Engineer: The target is the gamma-butyrobetaine hydroxylase-like N-terminal domain-containing protein.

Target sequence: MIPENVILSENKKEITLDYGASSSIMSAEFLRVNSPSAEVKGHSPEQKKLVSGKKDVTVKSIELVGNYAIRLIFSDDHSTGIYTWRYLQDLFRGKDKVWKEYLSELEKKGLSR

Starting antibody Fv, numbered sequentially along each chain: VH: QVQLQESGPGLVKPSETLSLTCTVSGFAIFLQVMHWVRQAPGKGLEWLGVIKWFGSKSYNTPFTSRLTISVDTSKNQFSLKLSSVTAADTAVYYCARELLRVLEHWGQGTLVTVSS VL: EIVLTQSPDFQSVTPKEKVTITCRASQSVGTRLHWYQQKPDQSPKLLIKHASQSVSGIPSRFSGSGSGTDFTLTINSLEAEDAATYYCQQFSSLLSTFGQGTKLEIK

Structure prediction before any mutation:
Amino acid sequence: MIPENVILSENKKEITLDYGASSSIMSAEFLRVNSPSAEVKGHSPEQKKLVSGKKDVTVKSIELVGNYAIRLIFSDDHSTGIYTWRYLQDLFRGKDKVWKEYLSELEKKGLSR
Amino acid sequence: QVQLQESGPGLVKPSETLSLTCTVSGFAIFLQVMHWVRQAPGKGLEWLGVIKWFGSKSYNTPFTSRLTISVDTSKNQFSLKLSSVTAADTAVYYCARELLRVLEHWGQGTLVTVSS
Amino acid sequence: EIVLTQSPDFQSVTPKEKVTITCRASQSVGTRLHWYQQKPDQSPKLLIKHASQSVSGIPSRFSGSGSGTDFTLTINSLEAEDAATYYCQQFSSLLSTFGQGTKLEIK
């Protein structure tokens, strides 16, 4: 589903996807640590990188990629993730589970947000 | 900061086409929902129409045959054309940015006078 | 078309008094009803969104209430700077409409 509006918050720490009858809000941190870039996701599950230390990250800018995705440019200069509309919906639908798993993995490795 | 600036001719002759452009800065228009609203001198606000960045649009019923709203994402602009104008189309024209079904940001407005 | 009817059309008011403006919709708009203030020669400014939600930078003396067809904008303890025209707007469907406006003047 294509959002009608993509809203970056004034402090640049949240993105709202407005679908008209519904909307979704995801933090810059959540989007950053779940970036679909090869540097984060790799080409297989065992290549996936646990990204830490992004609690204060912001989104500097948003670029449209064709009609099917956006590219997010973060304050840590990460800009290689292409977020399809479907990927954004899947992230939001699974947000609570994904976030809990992320925090658990940080704790296991003695890392912080 | 988000800024909206209307521009176009201040005077249009009857029966001709009124053309206005809204230039947006501080945010890329290709991800936004944009509106046109007008106000005749001494009168209330009249909603004209809306366009979404992907080209979907809706016009207020009296204007469906005369109004065209379009977007040019490469220039960060959207436009209004109103054909076959009369003196009744004299008004201040506003562009506005919608966030979550609310017109949060408004341009300064531009007066268009329809006169011979 | 959803018609919005405001009441009153005009009111002369004294500073420090409570002012109530109503907006009635010809059919239900849920809570998708917004209030704007417009001072002479200025663009409209958002005061209240979604019937009752506050807007950053708007004085707390402004509040809104209602749902469905009947809505109220309240100014608790009016100030001289509140002299303006007030509009309700609905956007519950594909087509938006504005109320006709309520002009407030200070005695």

Analyst: All structures and binding effects discussed here are predicted rather than measured.

Engineer: The first mutant has three heavy-chain edits: Q to L at position H:32, K to N at position H:52 and L to Y at position H:100. What happens?

Analyst: H:Q32 grazes target E4 and N5, H:K52 forms a salt bridge with E4, and H:L100 rests against target I7 and D18. The combination is computed to be unfavorable, so the starting design remains the current lead. No reliable pose emerges. Losing the charge pair or crowding H:100 could contribute.

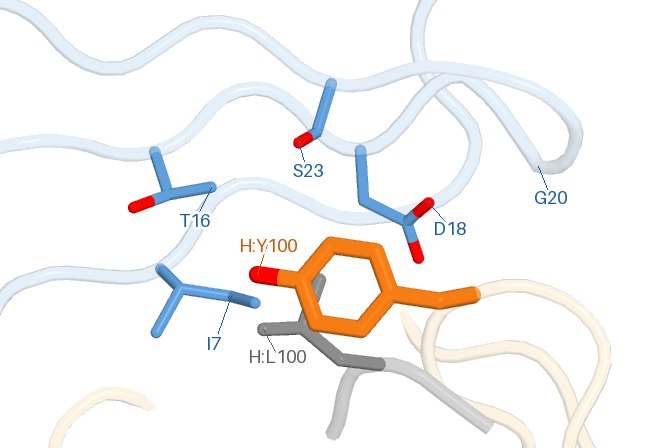
L to Y at position H:100 near target I7 and D18, with the old side chain gray, the new one orange and target residues blue. Each close-up shows one of several predicted models, with close polar atoms joined by dashes; only those that persist from model to model count as bonds in the text.

Engineer: What about Q to N at position H:32 alone?

Analyst: The glutamine only brushes target E4 and N5. Shortening it is computed to be neutral, and the edit is dropped. Asparagine makes the same faint contacts, which probably explains the tie.

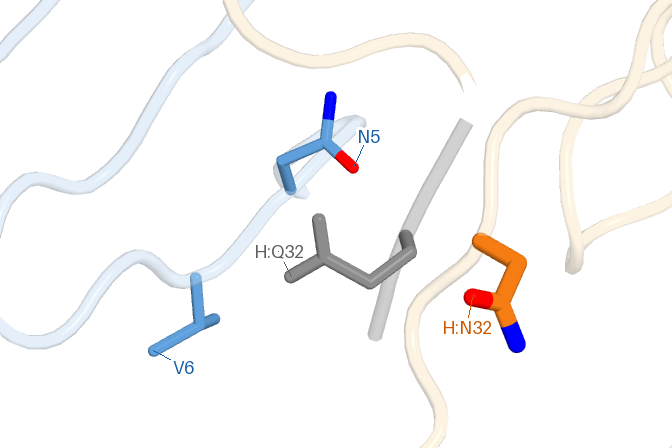
Q to N at position H:32, beside target N5 and V6.

Engineer: In CDR-H2, take W to I at position H:53, F to Y at position H:54 and S to R at position H:56.

Analyst: H:W53 lies against target I2, L64 and W85 and hydrogen-bonds to the P3 and E4 backbone. H:F54 touches target I2, while H:S56 has no steady partner. This mutant is computed to be favorable and becomes the current lead.

H:I53 meets target E4 and L64. H:Y54 spreads across target I2, L64, N67 and W85, hydrogen-bonding to W85 and the G66 backbone. H:R56 bonds to the target P3 backbone, though H:V33 loses contact with E4. A smaller neighbor may let tyrosine use both its ring and its hydroxyl, but no edit is isolated.

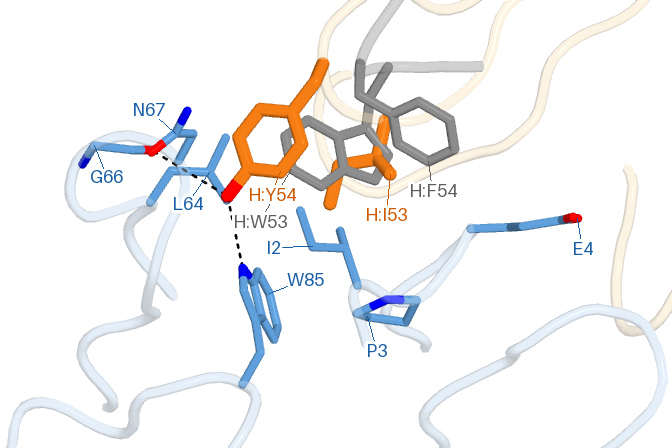
W to I at position H:53 and F to Y at position H:54, with target I2, L64, G66 and W85.

Engineer: How about L to G at position H:31, L to V at position H:99 and L to W at position H:100?

Analyst: H:L31 contacts target V6 and I62 and shares a backbone hydrogen bond with V6. The other two leucines touch target I7, with H:L100 also reaching D18. The set is computed to be strongly unfavorable and is discarded. Its pose is uncertain, but glycine removes a hydrophobic side chain and may loosen the backbone pairing.

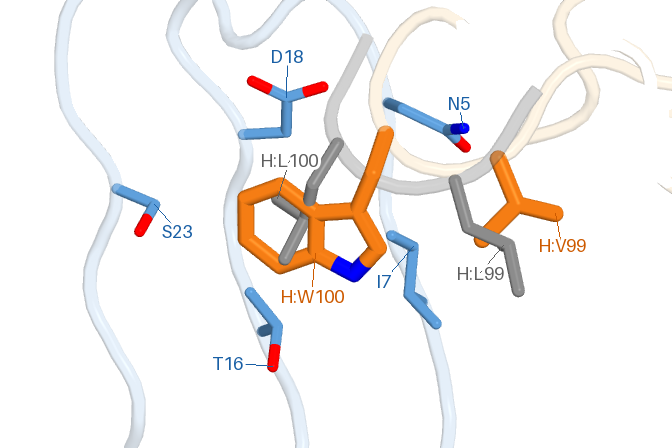
L to W at position H:100 and L to V at position H:99, near target I7 and D18.

Engineer: And I to H at position H:53 with R to M at position H:56?

Analyst: H:I53 sits against target E4 and L64, and H:R56 bonds to the target P3 backbone. Replacing both is computed to be unfavorable, so the current lead stands. There is no dependable pose to explain it, though methionine cannot donate arginine's side-chain hydrogen bonds.

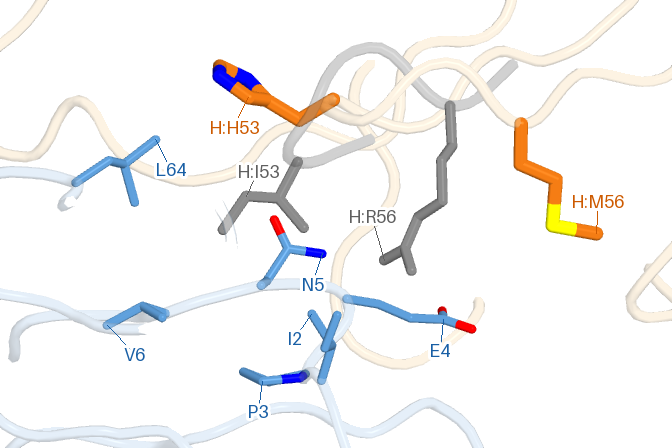
I to H at position H:53 and R to M at position H:56, with target P3, E4 and L64.

Engineer: What does E to D at position H:98, in CDR-H3, do?

Analyst: H:E98 holds a negative charge near the likewise negative target D18. The swap is computed to be neutral and is not kept. H:D98 skims target N5, and H:I53 gains a backbone hydrogen bond with target E4. Keeping an acid here may be why little changes.

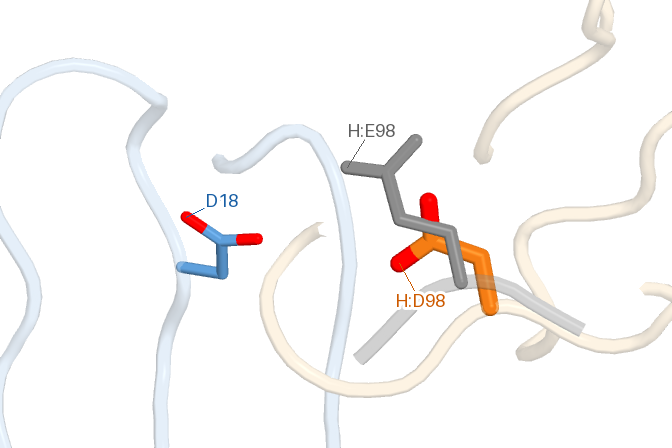
E to D at position H:98, beside target D18.

Engineer: Consider L to G at position H:31, I to P at position H:53 and, in the light chain, R to Y at position L:32.

Analyst: H:L31 engages target V6 and I62, H:I53 meets target E4 and L64, and L:R32 scarcely reaches target A21. The result is computed to be strongly unfavorable, and none of it carries forward. Without a trustworthy pose, I can only suggest that flexible glycine and restrictive proline disturb two contacting loops.

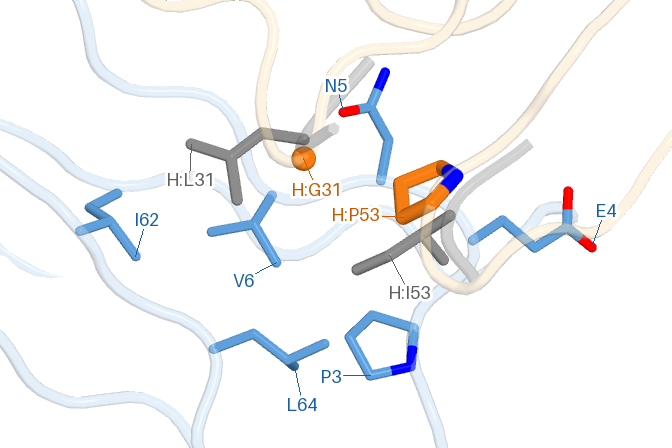
I to P at position H:53 and L to G at position H:31, with target E4, V6, I62 and L64.

Engineer: What of I to M at position H:53 plus Y to L at position H:54?

Analyst: H:I53 touches target E4 and L64, while H:Y54 covers the patch around target W85 with two hydrogen bonds. This pair is computed to be about neutral, leaving the current lead in place. H:L54 keeps only target L64 and N67, but H:M53 reaches target P3 through V6 and W85, adding a backbone bond with E4. Its broader packing may offset the lost tyrosine contacts.

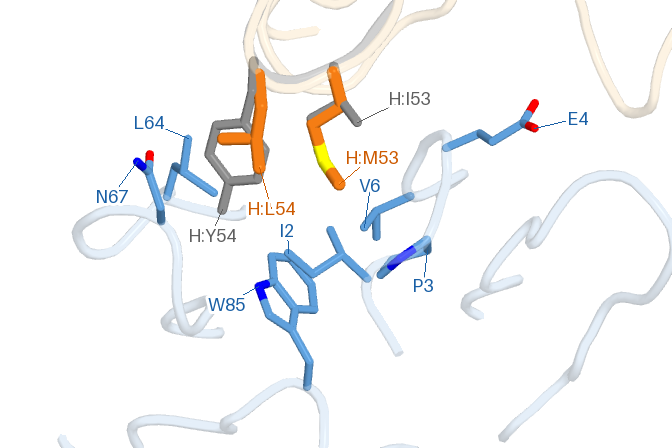
Y to L at position H:54 and I to M at position H:53, with target V6, L64, N67 and W85.

Engineer: How does L to K at position H:100 fare?

Analyst: The leucine leans on target I7 and D18. Lysine is computed to be unfavorable and is set aside. It could in principle pair with D18, but no credible pose supports that. A nearby opposite charge does not guarantee a gain.

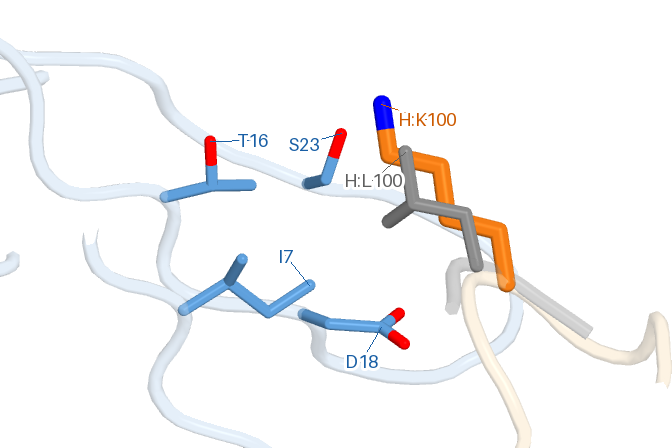
L to K at position H:100, near target I7 and D18.

Engineer: Next come L to I at position H:31, K to R at position H:52 and I to N at position H:53.

Analyst: H:L31 contacts target V6 and I62, H:K52 pairs with target E4, and H:I53 touches E4 and L64. Together the edits are computed to be unfavorable and are dropped. The pose is unresolved. Polar asparagine may suit target L64 poorly, or isoleucine's branching near the backbone may fit badly at H:31.

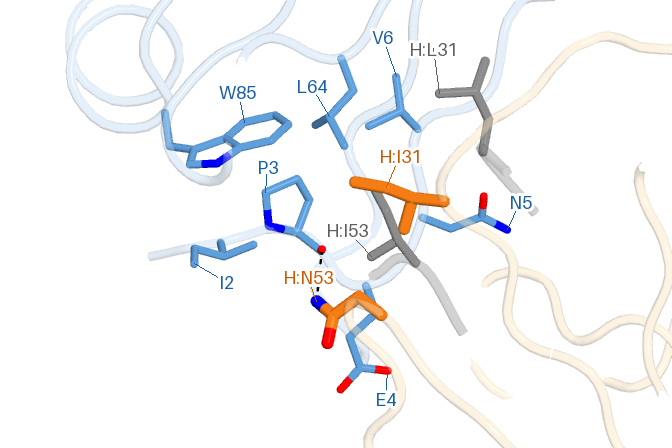
L to I at position H:31 and I to N at position H:53, with target E4, V6 and L64.

Engineer: And L to N at position H:100 by itself?

Analyst: This again replaces the leucine against target I7 and D18. It is computed to be strongly unfavorable, so leucine stays. Lost hydrophobic contact may matter in this version of the loop, but there is no reliable geometry to confirm it.

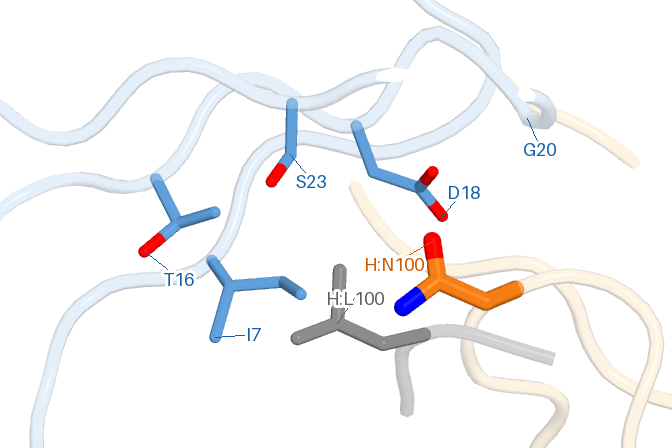
L to N at position H:100, near target I7, T16 and D18.

Engineer: What about K to H at position H:52 with L to F at position H:99?

Analyst: H:K52 supplies the salt bridge to target E4, and H:L99 contacts target I7. The mutant is computed to be strongly unfavorable and is discarded. Its placement is uncertain. Mostly uncharged histidine is a poor substitute for lysine, and phenylalanine may be too bulky beside I7.

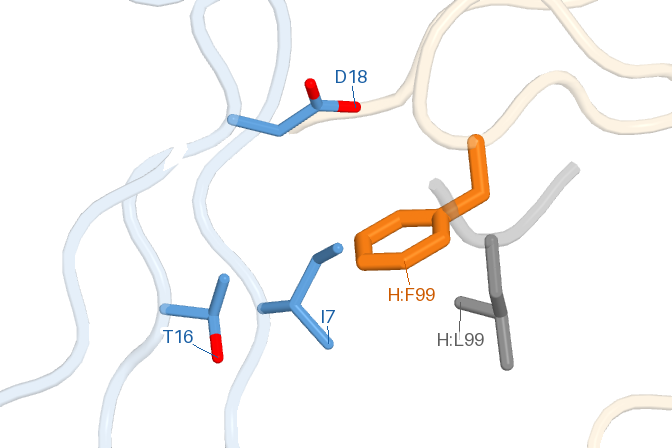
L to F at position H:99, with target I7, T16 and D18.

Engineer: Suppose K to H at position H:52 comes with Y to L at position H:54 and L to H at position H:100.

Analyst: The old residues contact, respectively, target E4, the W85 patch, and I7 with D18. Changing all three is computed to be strongly unfavorable, and the current lead holds. No convincing pose apportions the blame, though H:L54 now lacks the neighboring methionine that may have compensated earlier.

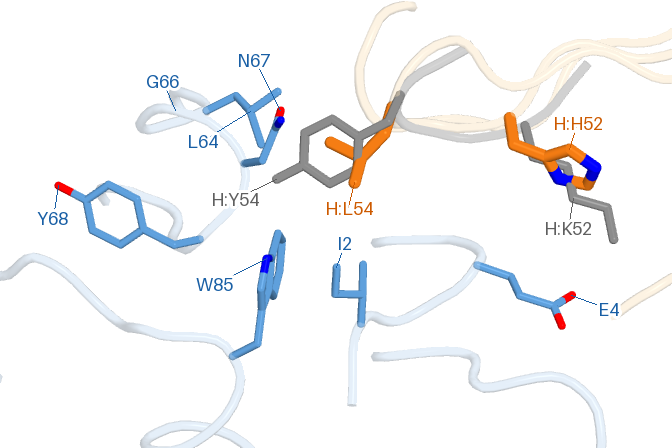
Y to L at position H:54 and K to H at position H:52, with target E4, L64 and W85.

Engineer: How about M to F at position H:34 with L to S at position H:100?

Analyst: H:M34 has no lasting target contact, while H:L100 touches target I7 and D18. The pair is computed to be strongly unfavorable and is not kept. Contacts cannot be assigned with confidence. Phenylalanine might disturb the antibody's own packing, or serine might fit this loop poorly.

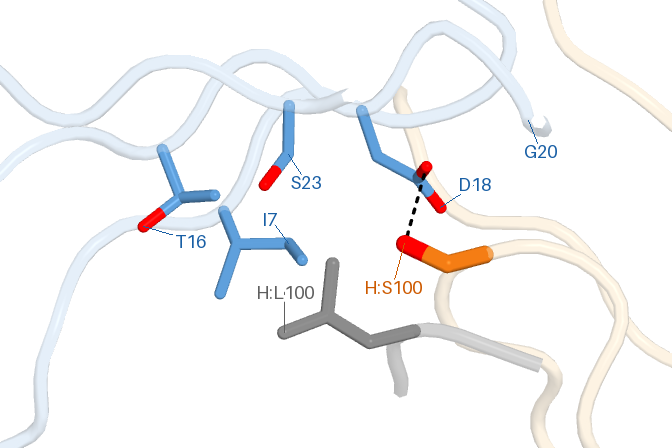
L to S at position H:100, near target I7 and D18.

Engineer: And E to S at position H:98 with L to S at position H:100?

Analyst: H:E98 places its charge near target D18, which H:L100 touches along with I7. This combination is computed to be strongly favorable and becomes the current lead.

H:S98 and H:S100 use their backbones to hydrogen-bond to target N5 and D18, respectively. H:Q32 gains a bond to N5, and H:V33 and H:R101 settle against target E4, although the H:K52 salt bridge disappears. Removing charge repulsion plausibly lets the loop reseat. Since H:S100 also appears in the previous mutant, its effect may depend on its partner edit; neither serine is tested alone.

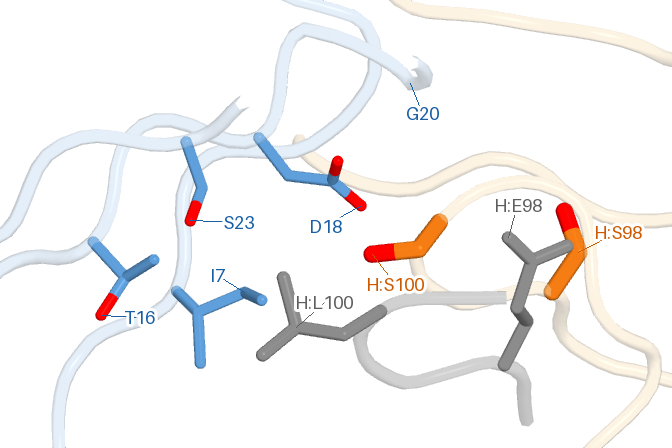
L to S at position H:100 and E to S at position H:98, with target I7, D18 and G20.

Engineer: What does V to T at position H:33 do?

Analyst: The valine rests on target E4. Threonine is computed to be favorable and joins the current lead. Its side chain and backbone both hydrogen-bond to the E4 backbone, and its backbone also bonds to target N5. Meanwhile H:Q32 loses its N5 bond, and H:I53 trades target E4 for L64. The likely benefit is a hydroxyl added with little change in shape.

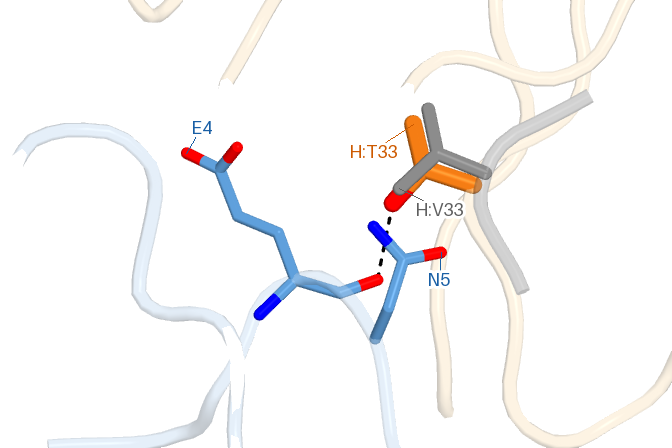
V to T at position H:33, beside target E4 and N5.

Engineer: Take I to V at position H:29, Q to N at position H:32 and L to I at position H:99.

Analyst: H:I29 has no stable target contact, H:Q32 now bonds to the target V6 backbone, and H:L99 touches target I7. The trio is computed to be favorable and is carried forward. H:V29 still has no steady partner, H:N32 lies against target N5, and H:I99 keeps I7. These contacts do not clearly explain the gain, and the H:32 edit alone is neutral in the starting design.

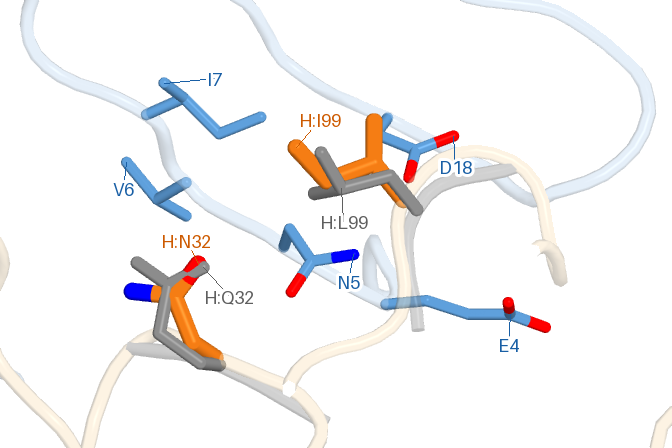
Q to N at position H:32 and L to I at position H:99, with target N5, V6 and I7.

Engineer: Which design is best overall?

Analyst: That last mutant, which is computed to be strongly favorable relative to the start. It carries H:V29, H:N32, H:T33, H:I53, H:Y54, H:R56, H:S98, H:I99 and H:S100, with the light chain unchanged.

Final sequence: VH: QVQLQESGPGLVKPSETLSLTCTVSGFAVFLNTMHWVRQAPGKGLEWLGVIKIYGRKSYNTPFTSRLTISVDTSKNQFSLKLSSVTAADTAVYYCARSISRVLEHWGQGTLVTVSS VL: EIVLTQSPDFQSVTPKEKVTITCRASQSVGTRLHWYQQKPDQSPKLLIKHASQSVSGIPSRFSGSGSGTDFTLTINSLEAEDAATYYCQQFSSLLSTFGQGTKLEIK

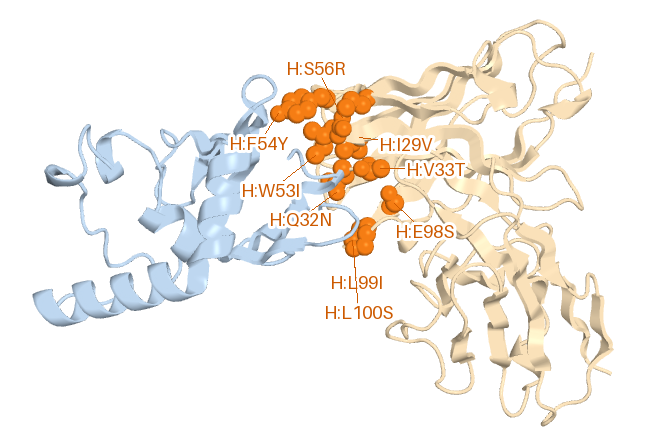
The final complex, with the target pale blue, the binder pale orange and side chains that differ from the start as orange spheres.

Engineer: So what does this target want from a binder?

Analyst: The predictions favor hydrophobic packing alongside backbone hydrogen bonds, supplied by the heavy chain in a confidently modelled interface. H:F30, H:L31 and H:I53 gather on target L64, with H:L31 also reaching V6 and I62. Tyrosine at H:54 packs and hydrogen-bonds around target W85 and G66, although H:M53 with H:L54 does about as well. An aliphatic side chain at H:99 covers target I7.

Small polar residues suit the rest: threonine at H:33 against target E4 and N5, and serines together at H:98 and H:100 beside target N5 and D18. H:R101 supplies the final salt bridge to target E4.

The predictions argue against keeping an acid at H:98, and against replacing H:L100 while that acid remains. Mutants that replace H:L31 or H:K52, put proline, histidine or asparagine at H:53, or put phenylalanine at H:34 or H:99 also fare poorly, though those warnings rest on combined edits.